# Tuning an antibody against tyrosine decarboxylase

The starting design is an antibody Fv facing a flowering-plant tyrosine decarboxylase, possibly just one domain of it. Residues are numbered sequentially along each chain; antibody residues are marked VH or VL.

Target: MWLVLRCYGIQGLRDHIRSHVRMAEAFEKMVKADERFKVVTDRKFALVCFRLRSQDKFGGADKQAANRLNRRLLEEVNAATSGPYMSSATVGGMFILRCAIGSTLTEEHHVSDAWKVVQDQATIILRNN

Starting design: VH: EVQLQESGPSLVKPSQTLSLTCSVTGDSLGFLLMSWIRKFPGNKLEYMGYIYDEEDLYYHPSLKSRISITRDTSKNQYYLQLNSVTTEDTATYYCARSQGIYWGQGTSVTVSS VL: DIVLTQSPATLSVTPGDSVSLSCRASQSIFFFLHWYQQKSHESPRLLIKYKSGKESGIPSRFSGSGSGTDFTLSINSVETEDFGMYFCQQGDNKPYTFGGGTKLEIK

VL covers a helical surface. VL Phe30, Phe31, Phe32 and Tyr50 pack against a patch that includes target Met23, Ala26 and Met30. VL Asp92 forms salt bridges with target Arg22 and Lys29, and VL Lys51 with target Glu108. VH sits alongside, with VH Arg97 and Ser98 holding the target's loop residue Glu35 and VH Tyr52 lying against target Lys32 and Lys38.

All structures and effects described here come from computational prediction, not measurement.

## VH Leu32Arg

With VH Leu32Arg, predicted affinity is lower. The arginine in CDR-H1 still packs against target Glu35 and adds a hydrogen bond to its backbone, but brings positive charge near target Arg53. Repulsion may outweigh the new bond, and VH Tyr52 also loses its packing with target Lys38.

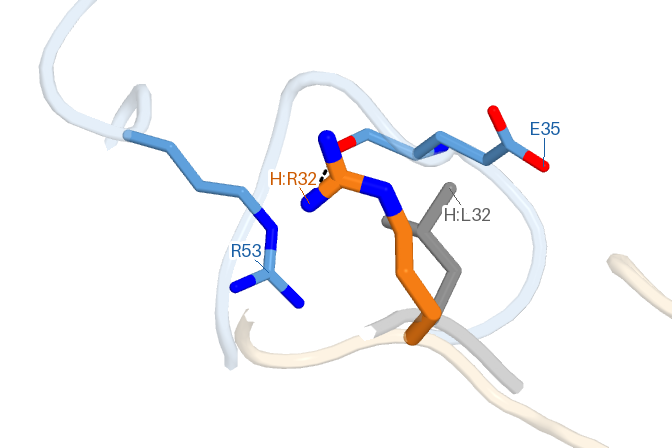
VH Leu32Arg near target Glu35 and Arg53, with the old side chain gray, the new one orange and target residues blue. The close-ups each come from a single predicted structure, whose polar contacts are dashed; only those that persist from model to model count as bonds in the text.

## VH Tyr52Ser

VH Tyr52Ser is predicted to diminish binding greatly. This CDR-H2 tyrosine lies against target Lys32 and Lys38 and hydrogen-bonds to the backbone of target Val39. Serine is probably too small to fill that space, though the candidate yields no reliable placement to inspect.

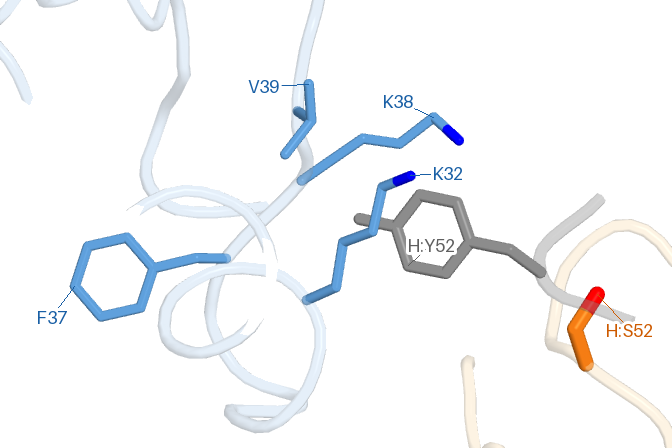
VH Tyr52Ser beside target Lys32, Phe37, Lys38 and Val39.

## VH Asp53Ala / VL Ser28Asn / VL Phe30Tyr

Predicted binding is much weaker with VH Asp53Ala / VL Ser28Asn / VL Phe30Tyr. The mutations remove the acid paired with target Lys38 and alter two CDR-L1 residues touching target Arg22. The resulting complex is too uncertain to show which change matters.

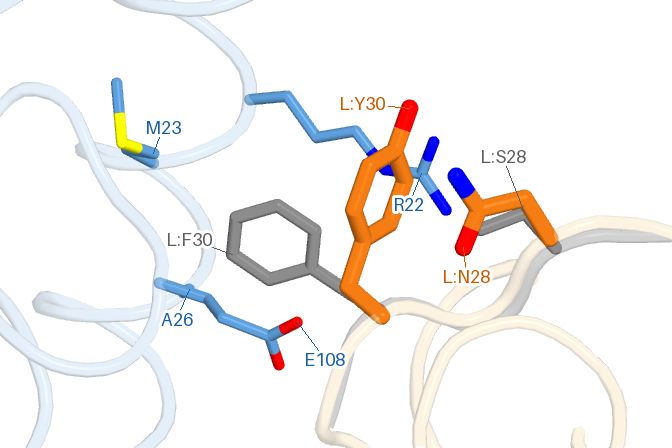
VL Ser28Asn / VL Phe30Tyr, overlaid on the earlier pose, with target Arg22, Met23, Ala26 and Glu108.

## VH Ser28Glu / VH Phe31Tyr / VH Leu32Tyr

VH Ser28Glu / VH Phe31Tyr / VH Leu32Tyr leaves predicted affinity about the same. In CDR-H1, position 28 still only grazes target Lys57, position 31 trades a backbone hydrogen bond to target Arg53 for packing, and position 32 stays against target Glu35. The starting design remains the best design so far.

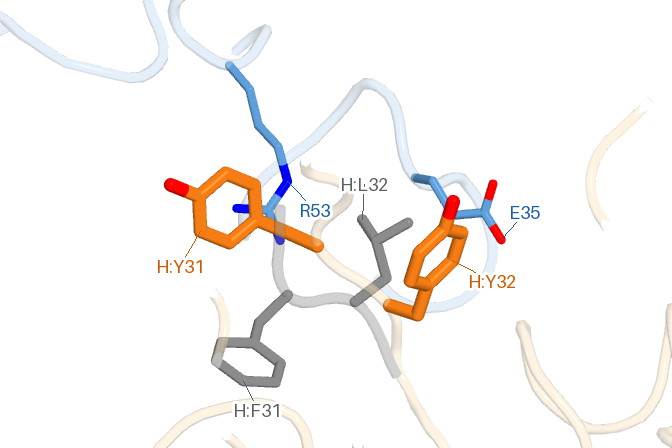
VH Phe31Tyr / VH Leu32Tyr with target Glu35 and Arg53.

## VL Tyr50Asp

Predicted binding is essentially unchanged by VL Tyr50Asp. The CDR-L2 ring's contact with target Met30 disappears, as does packing between VH Arg97 and target Glu35. These contacts alone do not explain why the cost is so small.

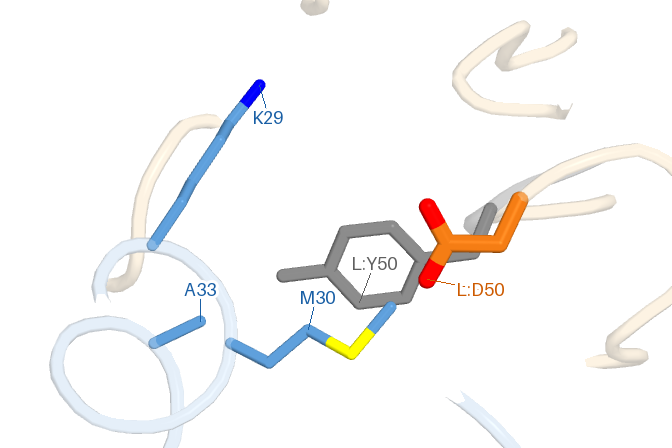
VL Tyr50Asp near target Lys29, Met30 and Ala33.

## VH Leu33Ile / VL Phe30His / VL Tyr96Leu

For VH Leu33Ile / VL Phe30His / VL Tyr96Leu, predicted affinity is far lower. The original residues pack against target Lys32, cover target Met23 and Ala26, and brush target Lys29, respectively. Polar histidine may suit the hydrophobic patch poorly, but three changes and no dependable pose leave the cause open.

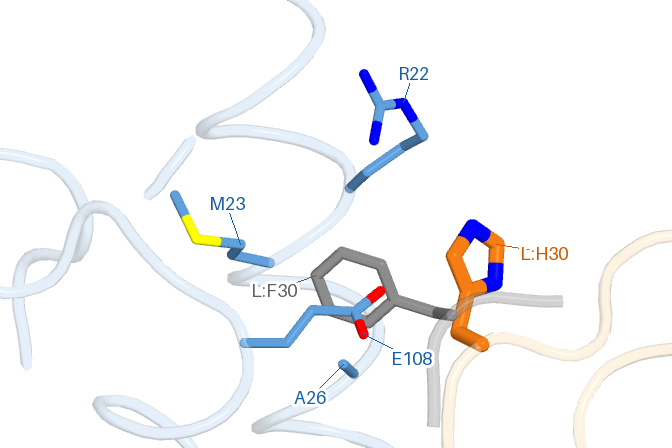
VL Phe30His with target Arg22, Met23, Ala26 and Glu108.

## VH Tyr52Phe / VL Phe30Tyr / VL Tyr96His

VH Tyr52Phe / VL Phe30Tyr / VL Tyr96His is predicted to diminish binding sharply. It removes the hydroxyl available to bond with target Val39, adds one near target Met23, and changes a ring beside target Lys29. The antibody cannot be placed with confidence, and no single mutation can be blamed.

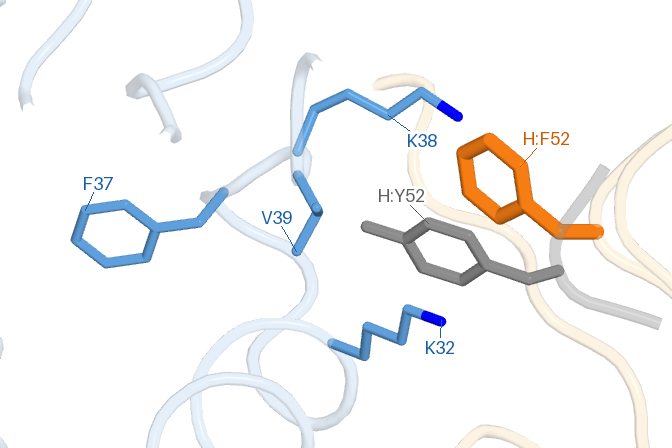
VH Tyr52Phe, superimposed on the earlier pose, with target Lys32, Phe37, Lys38 and Val39.

## VL Asp92Trp

With VL Asp92Trp, predicted binding is stronger. This CDR-L3 position gives up its salt bridges to target Arg22 and Lys29, keeps its backbone hydrogen bond to Lys29, and now packs against both residues and target Ala26. VL Tyr96 also gains a hydrogen bond to target Lys29.

Arginine and lysine have long hydrocarbon stems, and covering these with a broad ring plausibly pays more than pairing their charges in competition with water. This candidate becomes the best design so far.

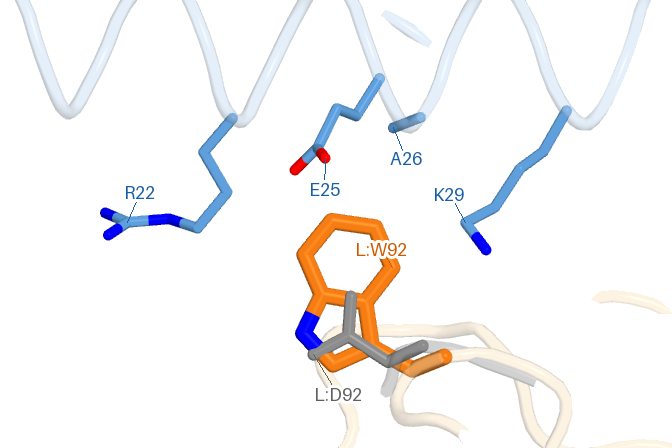
VL Asp92Trp against target Arg22, Glu25, Ala26 and Lys29.

## VH Leu29Gln / VL Phe31Lys / VL Tyr50Leu

Predicted affinity is much lower with VH Leu29Gln / VL Phe31Lys / VL Tyr50Leu. VL Phe31 packs against target Met30, Glu108 and Ser112, whereas lysine offers only a hydrogen bond to Ser112. The other two replacements make no lasting contact, and the antibody shifts. Taking two rings off target Met30 is a plausible cause.

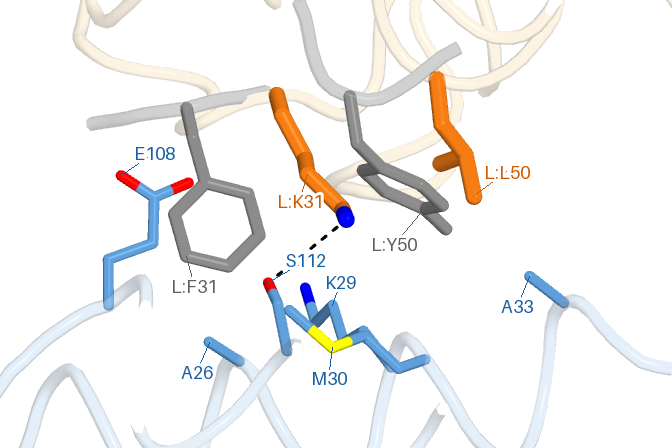
VL Phe31Lys / VL Tyr50Leu with target Ala26, Lys29, Met30, Ala33, Glu108 and Ser112.

## VH Leu33Ile / VL Phe30Met / VL Trp92Arg

VH Leu33Ile / VL Phe30Met / VL Trp92Arg makes predicted binding far weaker. The arginine pairs with target Glu25, but forfeits tryptophan's packing and approaches the like charge of target Arg22. The methionine misses target Ala26, the isoleucine hardly reaches target Lys32, and VL Lys51 loses its salt bridge. The arginine is a reasonable suspect, though it is not tested alone.

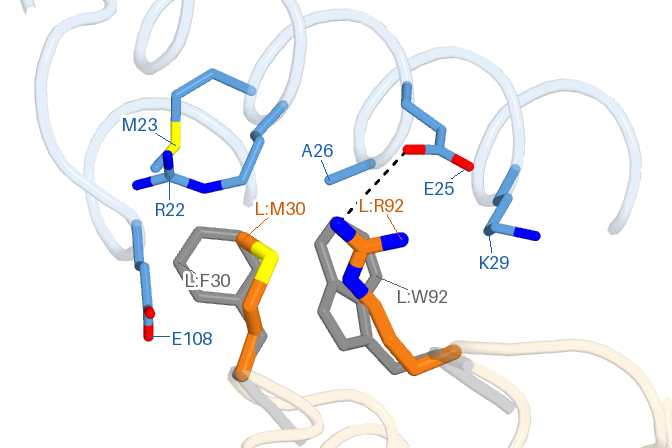
VL Phe30Met / VL Trp92Arg with target Arg22, Met23, Glu25, Ala26, Lys29 and Glu108.

## VL Phe31Pro

VL Phe31Pro is predicted to diminish binding greatly. Proline retains contact with target Met30 but no longer reaches target Glu108 or Ser112. This CDR-L1 position seems to need a larger side chain, and proline may also constrain the loop.

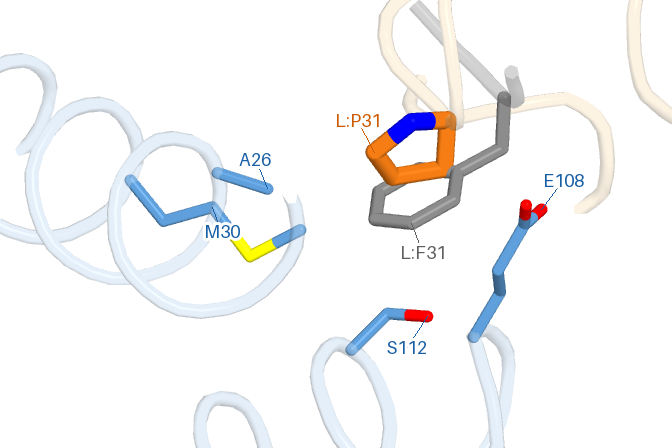
VL Phe31Pro facing target Ala26, Met30, Glu108 and Ser112.

## VH Arg97Asp / VL Phe30Tyr / VL Phe31His

With VH Arg97Asp / VL Phe30Tyr / VL Phe31His, predicted affinity holds roughly level. The CDR-H3 salt bridge to target Glu35 disappears, and the antibody adopts a different pose. VL Tyr30 packs against target Met30 and hydrogen-bonds to target Glu108, while VL His31 bonds to target Ser112 and Gln119 and rests on target Lys116. These new contacts may offset the losses.

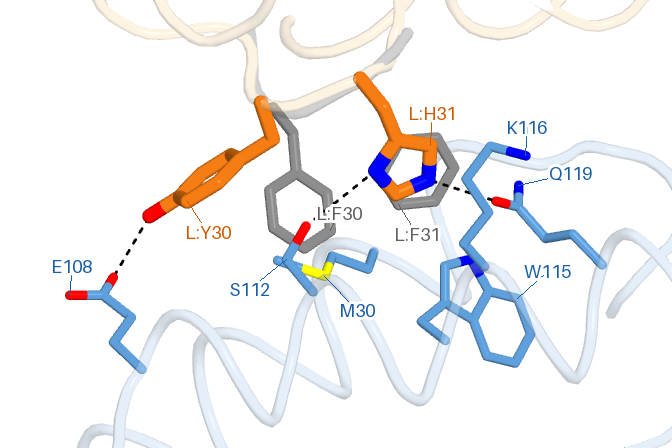
VL Phe30Tyr / VL Phe31His, with the old binder overlaid on the new pose, near target Met30, Glu108, Ser112, Trp115, Lys116 and Gln119.

## VH Tyr52Phe / VH Asp53Ala / VL Tyr96Leu

VH Tyr52Phe / VH Asp53Ala / VL Tyr96Leu has little effect on predicted binding. Salt bridges to target Lys32 and Lys38 vanish, along with hydrogen bonds to target Val39 and Lys29. However, VH Phe52 settles against target Glu35 and Arg53, and VH Leu33 gains a backbone hydrogen bond to target Glu35. Each mutation appeared earlier in a much poorer candidate, so its effect evidently depends on context.

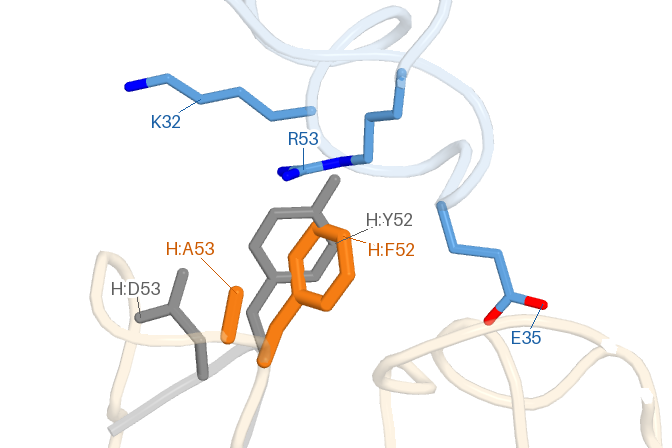
VH Tyr52Phe / VH Asp53Ala, with the old binder superimposed on the new pose, near target Lys32, Glu35 and Arg53.

## VH Phe31Gln

Predicted affinity stays about the same with VH Phe31Gln. The backbone hydrogen bond to target Arg53 survives, and the ring's packing there appears dispensable. The best design so far still carries only VL Asp92Trp.

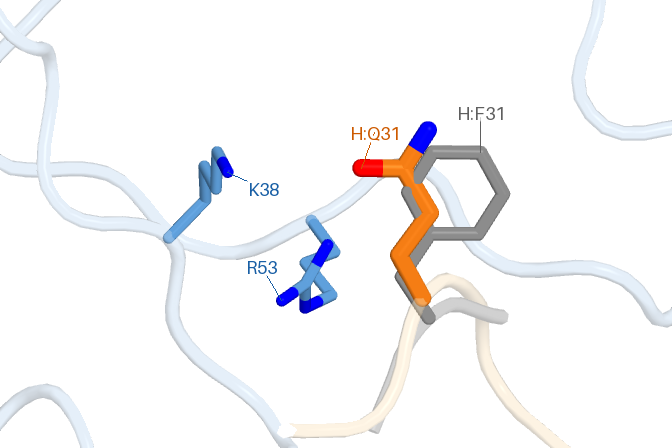
VH Phe31Gln beside target Lys38 and Arg53.

## VH Phe31Gln / VL Phe30Met / VL Gly53Arg

VH Phe31Gln / VL Phe30Met / VL Gly53Arg is predicted to boost binding, and all three mutations are kept. Where glycine made no steady contact, the CDR-L2 arginine packs against target Lys116 and hydrogen-bonds to target Gln119. The methionine keeps target Met23 and Glu108, exchanging Ala26 for Arg22. The glutamine only skims target Glu35, while VH Leu33 and Tyr52 move from target Lys32 toward target Glu35 and Arg53, respectively.

Since the glutamine alone changes little, the VL mutations probably drive the gain, but their shares cannot be separated.

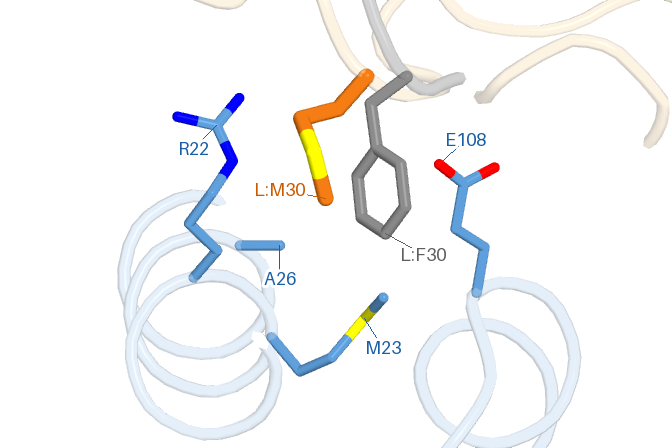
VL Phe30Met with target Arg22, Met23, Ala26 and Glu108.

## The resulting design

The best design overall carries VH Phe31Gln / VL Phe30Met / VL Gly53Arg / VL Asp92Trp. Its interface is modelled with confidence, and predicted binding is much stronger than at the start.

Final design: VH: EVQLQESGPSLVKPSQTLSLTCSVTGDSLGQLLMSWIRKFPGNKLEYMGYIYDEEDLYYHPSLKSRISITRDTSKNQYYLQLNSVTTEDTATYYCARSQGIYWGQGTSVTVSS VL: DIVLTQSPATLSVTPGDSVSLSCRASQSIMFFLHWYQQKSHESPRLLIKYKSRKESGIPSRFSGSGSGTDFTLSINSVETEDFGMYFCQQGWNKPYTFGGGTKLEIK

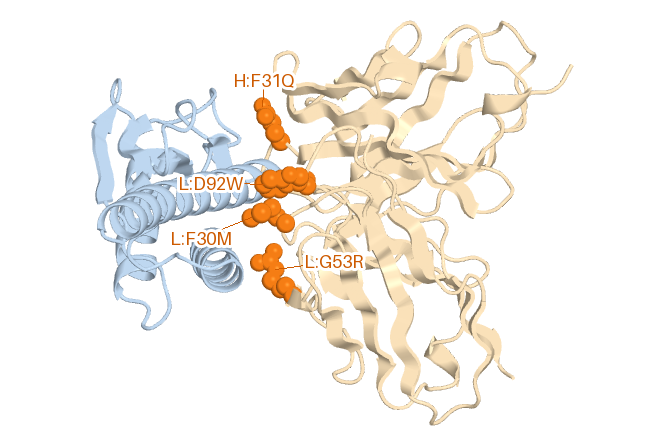
The whole final complex, with the target pale blue, the binder pale orange and side chains that differ from the start as orange spheres.

## What this target wants from a binder

The predictions favor broad packing over the target's helices: tryptophan at VL 92 against target Ala26 and Lys29, and a ring at VL 31, where phenylalanine spans target Met30, Glu108 and Ser112. VL Phe32 adds to this cover, and methionine can serve at VL 30. Around it, the final model pairs VL Lys51 with target Glu108 and extends VL Arg53 to target Lys116 and Gln119.

On the VH side, the predictions favor an aromatic residue at 52, with Leu32, Leu33, Arg97 and Ser98 surrounding target Glu35. VH 31 and VL 50 tolerate polar replacements.

They disfavor serine at VH 52, proline at VL 31 and arginine at VH 32. Lysine at VL 31 and arginine at VL 92 are also suspect, though seen only in combinations. On this charged surface, well-placed packing can be worth more to predicted binding than a salt bridge.